Client: My target is phosphopantetheine adenylyltransferase from Mycoplasma: MKKAIYPGSFDPFHEGHLSIYNKAIKLFDEVIIYVTNNDEKTHQEILEKRKENILSEIPNCKIIADTKLTSLIAQENDSFYIVRGLRTFDEVEYELFLASINKRLNQEVETIIIFSDDEMKNISSSKIREIKNKYKDDFQALTHKK

The starting design is a 63-residue minibinder: MTILQRIYAAVKEVIEDAYGEFDPDSDSDPDNRRKREKFFKVLRYFLRESPNMSLEDFLRELQ

Here is the predicted structure of the unmutated complex.
Amino acid sequence: MKKAIYPGSFDPFHEGHLSIYNKAIKLFDEVIIYVTNNDEKTHQEILEKRKENILSEIPNCKIIADTKLTSLIAQENDSFYIVRGLRTFDEVEYELFLASINKRLNQEVETIIIFSDDEMKNISSSKIREIKNKYKDDFQALTHKK
Amino acid sequence: MTILQRIYAAVKEVIEDAYGEFDPDSDSDPDNRRKREKFFKVLRYFLRESPNMSLEDFLRELQ
């Protein structure tokens, strides 16, 4: 049947990711969420923590956390599809490059782009992390009041 | 070809297909520099998935 890999750093997993996942499970018989690196210092234990967070949101999902090429994960799981979300026009070139490279690394794979709904286009993991860091600093400043 | 060589070649070919040939080792002109920057941005993505190494270590191993 049709299996897809949904790769990302998911740091953190958010409504935009969930929206794409929910669209993907309508198109494929099985969608495996693949939690992988977003920088060169990401250790396996950090990936396992992100996996646990996603499982708390989607308890019955199929999910893998690893540091392997997405094209290799697809091969190992007999998946011929990689699913990626696309929010904005400035992401198009990057996603095209990734799709082309993944095809060269595994000629049996196809990348399927699912477009974000309009209300999700301004959500990003980096923005969420930025807001959380600012709130943490502001809270610490308030707790030092006399 | 090693997996590292396969990744490098795939990324370079995709960038060159899009923008034309460039020299990853040259800082000689603005156009080549722009292609280099796109190349290394995409290369870093794949290096982090596997073999999970820094760009500097990767380039050292290719030499």

Where do they meet?

Consultant: The binder's first two helices lie against a helical stretch of the target, from Glu93 to Leu105, and reach the target loops around Asn37 and Leu69. Every structure and binding change here is computed by a model that scores predicted interfaces; none is measured. Each candidate is built on the incumbent, the best design so far, and compared with it.

Client: What happens with p.Val11Tyr, in the binder's first helix?

Consultant: It brings a large predicted loss. Tyrosine rests against target Ile101 as valine does, but elsewhere binder Arg48 trades its contacts with target Asn37 and Asp39 for a hydrogen bond to Thr36. The ring may be too bulky here, disturbing how the helices sit.

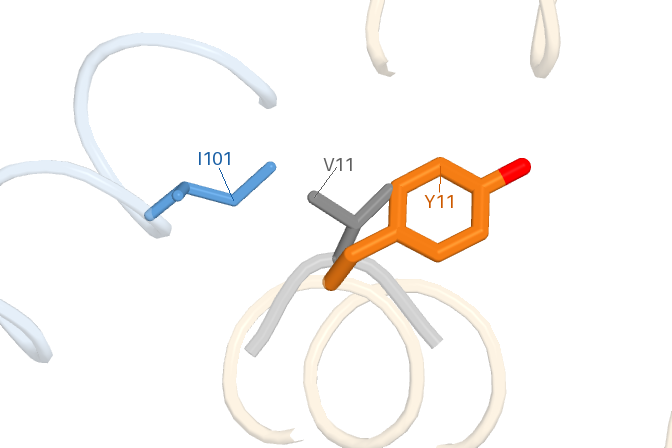
The p.Val11Tyr change beside target Ile101, with the old side chain gray, the new one orange and target residues blue. In every panel, a dashed line is a polar contact in that particular model; the text follows the consensus of the predictions, so the two can differ.

Client: And p.Asp17Ser, further along that helix?

Consultant: That is predicted to be tolerated. Binder Asp17 forms a salt bridge with target Arg104, while serine makes no lasting contact. The bridge seems dispensable, perhaps because binder Glu13 also pairs with that arginine.

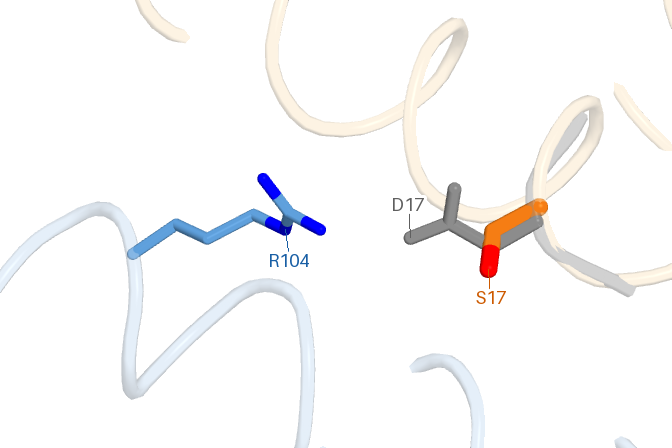
Binder p.Asp17Ser, shown with target Arg104.

Client: How about p.Asn52Lys, in the loop after the second helix?

Consultant: It is expected to hurt. The asparagine hydrogen-bonds to target Asn37, which lysine only grazes. A long, charged side chain may fit poorly where these loops meet.

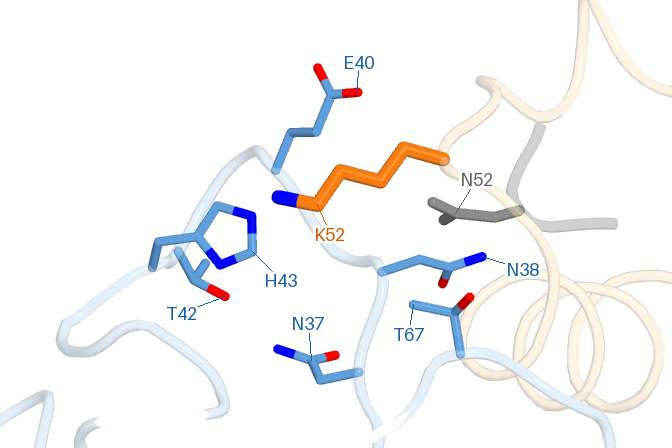
Binder p.Asn52Lys among target residues including Asn37, Asn38, Glu40 and Thr67.

Client: What does p.Asp17Glu do?

Consultant: The score is essentially level. The longer acid keeps the salt bridge to target Arg104. Binder Asn52 loses its hydrogen bond to target Asn37 while binder Arg48 gains contact there, with no net benefit.

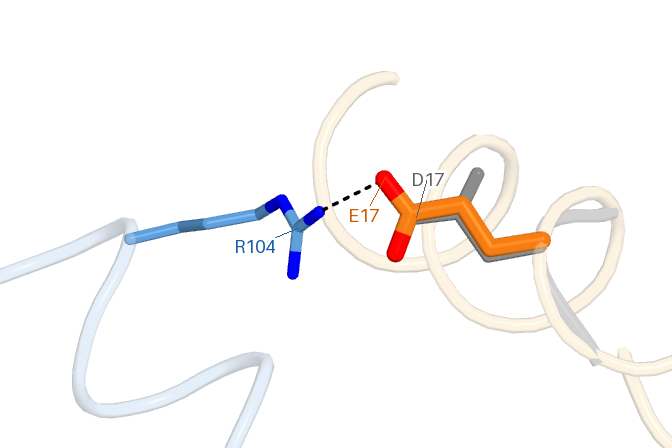
Binder p.Asp17Glu next to target Arg104.

Client: Take p.Arg6Leu, early in the first helix.

Consultant: This candidate is inferior by the score. Binder Arg6 donates a hydrogen bond to the backbone of target Leu105; leucine can only lean against that residue. Binder Ala10 also loses contact with target Arg104. I infer that the polar link helps hold this end of the helix.

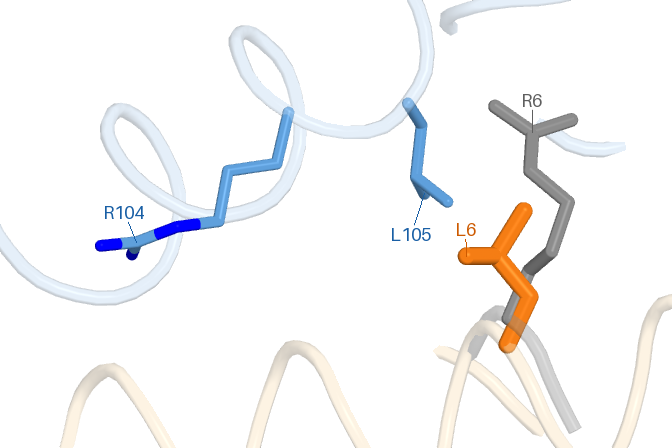
Binder p.Arg6Leu with target Arg104 and Leu105.

Client: And p.Ala10Glu, one turn along?

Consultant: It is predicted to be neutral. Glutamate keeps alanine's contact with target Arg104 and adds a salt bridge, while binder Arg6 shifts its hydrogen bond to the Arg104 backbone. With two binder acids already there, another may have little to offer.

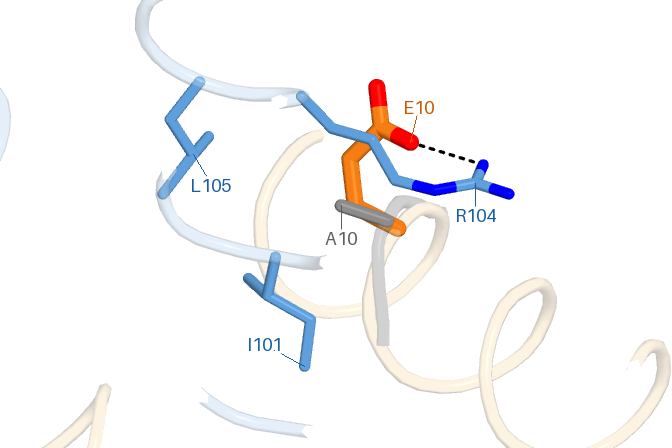
Binder p.Ala10Glu with target Ile101, Arg104 and Leu105.

Client: What about p.Ile3Leu, near the amino terminus?

Consultant: Predicted binding is about the same. Both side chains nestle against target Leu69, so either hydrophobic shape appears to serve.

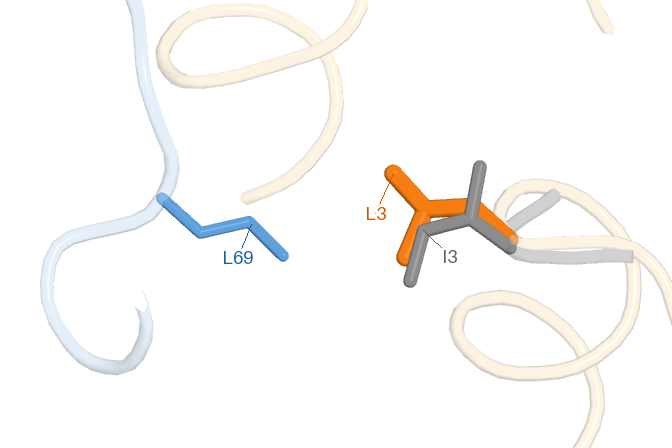
Binder p.Ile3Leu beside target Leu69.

Client: How does p.Ile15Val fare?

Consultant: It should be tolerated, by the prediction. The shorter valine gives up isoleucine's steady contact with target Phe97. Other contacts come and go, including a new salt bridge from binder Glu49 to target Arg84. Binder Val14, Ala18, Tyr19 and Val42 still surround Phe97, which may cushion the loss.

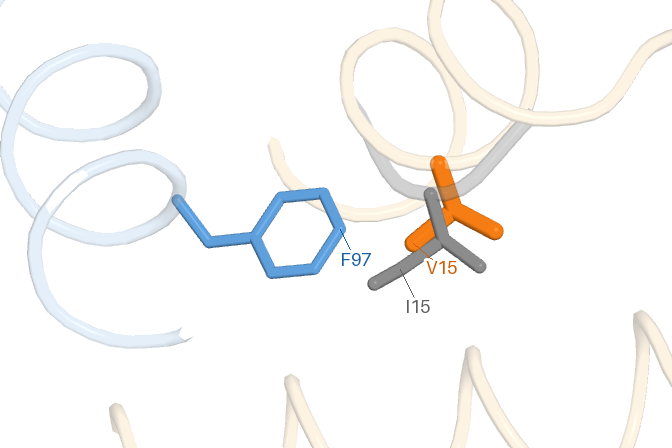
Binder p.Ile15Val with target Phe97.

Client: What of p.Glu49Met, late in the second helix?

Consultant: There is no clear predicted gain or loss. Binder Glu49 hydrogen-bonds to target Thr70, pairs backbones with Lys68 and touches Leu69. Methionine keeps none of this and merely brushes target Asn38, and nearby binder residues lose contacts too. The contacts don't explain why that costs so little.

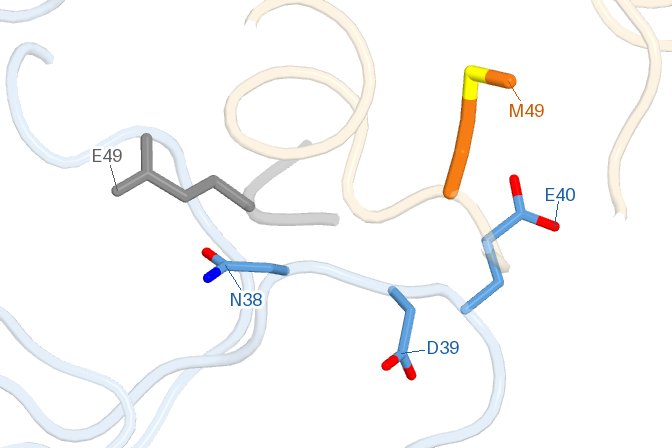
Binder p.Glu49Met near target Asn38, Asp39 and Glu40, with the old binder superimposed on the new pose.

Client: Suppose the charge is reversed, with p.Glu13Lys?

Consultant: That is predicted to be tolerated. A salt bridge with target Arg104 gives way to contact between two positively charged side chains, and binder Val14 stops touching that arginine. Flexible, water-exposed charges often matter less than they appear to, which may apply here.

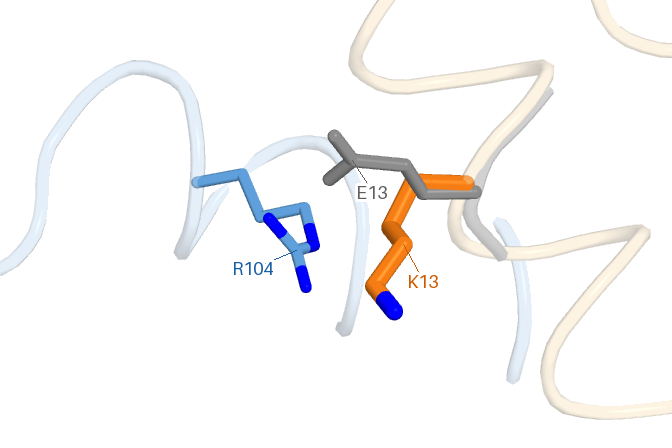
Binder p.Glu13Lys alongside target Arg104.

Client: What happens with p.Asn52Gly?

Consultant: It is superior by the score and becomes the incumbent. Glycine gives up the hydrogen bond to target Asn37 and only skims Asn37, Asn38 and Asp39. Elsewhere, binder Tyr45 gains a hydrogen bond to target Glu95, binder Phe46 reaches target Leu69 and binder Ala10 meets target Leu105, though a few other contacts lapse. Since lysine hurts and glycine helps, small size or backbone freedom probably matters more here than that bond.

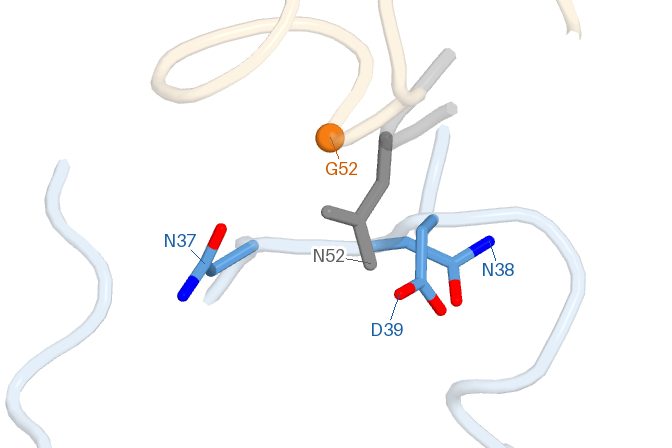
Binder p.Asn52Gly near target Asn37, Asn38 and Asp39, with the old binder superimposed on the new pose.

Client: With Gly52 carried forward, what does p.Asp57Glu do in the third helix?

Consultant: It makes no real difference to the prediction. Binder Asp57 lies near the like charge of target Glu40, whereas the replacement has only marginal contact. Any repulsion there seems weak.

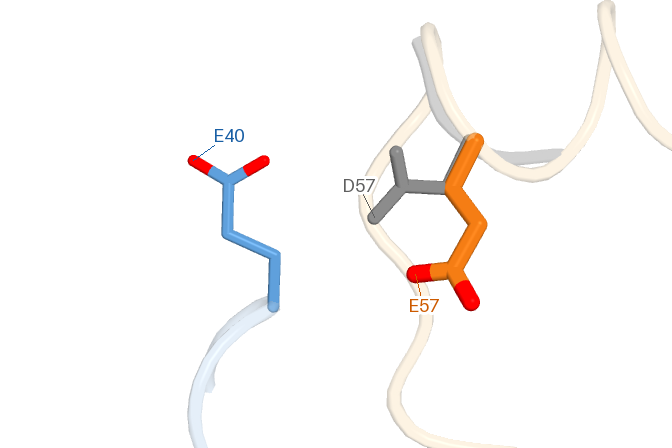
Binder p.Asp57Glu with target Glu40.

Client: And p.Phe46Gln, in the second helix?

Consultant: It is predicted to be damaging. The binder's phenylalanine spans target Leu69, Leu98, Ile101 and Leu105, while glutamine reaches only Leu98 and Ile101. A polar amide probably covers this hydrophobic patch less well than a broad ring.

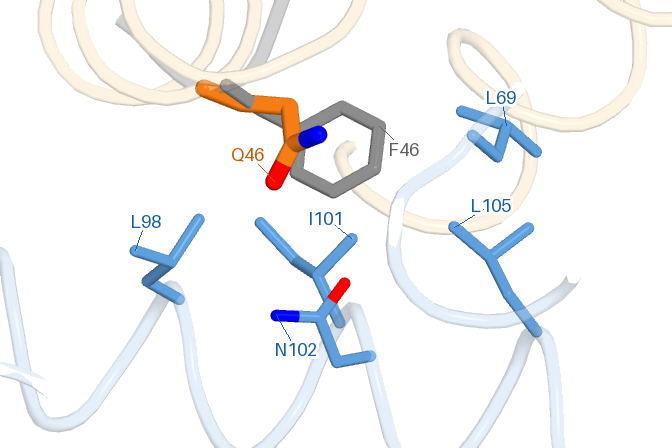
Binder p.Phe46Gln amid target Leu69, Leu98, Ile101, Asn102 and Leu105.

Client: How about p.Val11Phe?

Consultant: Expect it to hurt badly. The ring still touches target Ile101, but binder Ala10 and Phe46 lose target Leu105, and binder Tyr45 loses its bond to target Glu95. New hydrogen bonds from binder Glu49 and Ser50 don't compensate. Both aromatics fare poorly, which points to bulk rather than tyrosine's hydroxyl.

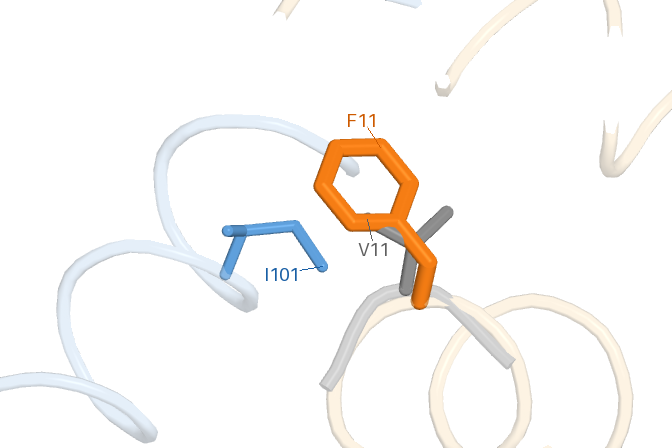
Binder p.Val11Phe beside target Ile101.

Client: What does p.Asp57Ser give?

Consultant: A predicted tie with the incumbent. Serine replaces the like-charge encounter with a hydrogen bond to target Glu40. That is sensible chemistry, but as with glutamate, this position seems to count for little.

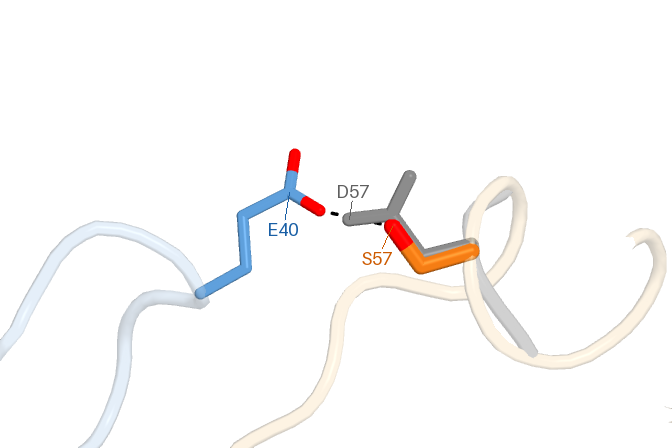
Binder p.Asp57Ser with target Glu40.

Client: And p.Pro51Tyr, at the end of the second helix?

Consultant: It yields a large predicted gain and takes over as the incumbent. Proline hardly engages the target. Tyrosine lies against target Thr67, Lys68 and Leu69, and its backbone hydrogen-bonds to target Tyr34 and the Lys68 backbone. Binder Tyr45 also gains a bond to target Arg84, and binder Lys41 regains target Tyr94. The benefit could come from the larger ring, from restoring the backbone NH that proline lacks, or both.

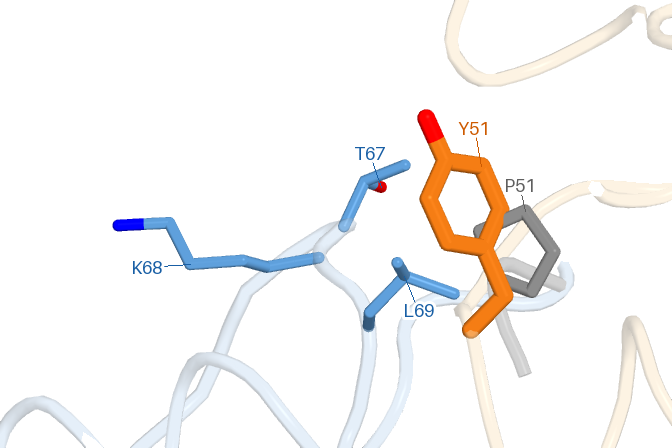
Binder p.Pro51Tyr against target Thr67, Lys68 and Leu69.

Client: Which design comes out best overall?

Consultant: The one carrying p.Pro51Tyr/p.Asn52Gly, which is far superior to the start by the score and has a confidently predicted interface. Its sequence is: MTILQRIYAAVKEVIEDAYGEFDPDSDSDPDNRRKREKFFKVLRYFLRESYGMSLEDFLRELQ

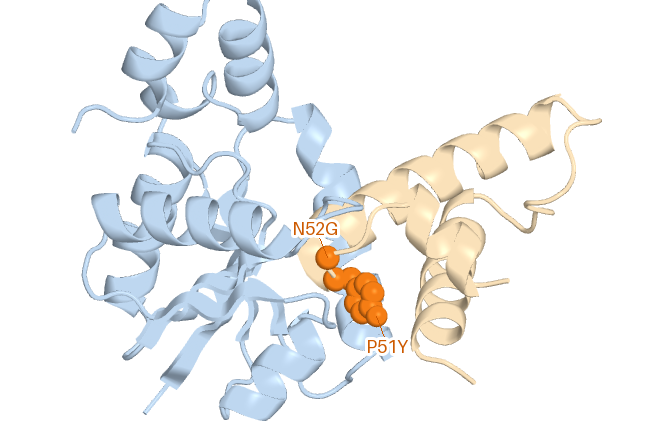
The whole final complex, with the target pale blue, the binder pale orange and the side chains that differ from the start as orange spheres.

Client: So what does this target want from a binder?

Consultant: The predictions favor hydrophobic cover over target Leu69, Phe97, Leu98, Ile101 and Leu105, with a broad nonpolar side chain like phenylalanine at binder position 46 and a compact one like valine at 11. Binder Val14, Val42 and Tyr45 also sit centrally, though no candidate tests them. At the edges, the predictions favor a long hydrogen-bond donor at binder position 6, reaching the target backbone near Leu105, and tyrosine at 51 followed by glycine at 52, fitting the target's Thr67 to Leu69 loop.

They argue against aromatics at binder position 11, glutamine at 46, leucine at 6 and lysine at 52. Binder positions 3, 10, 13, 15, 17, 49 and 57 tolerate the changes tried singly, and adjusting charges around target Arg104 or Glu40 brings no predicted gain.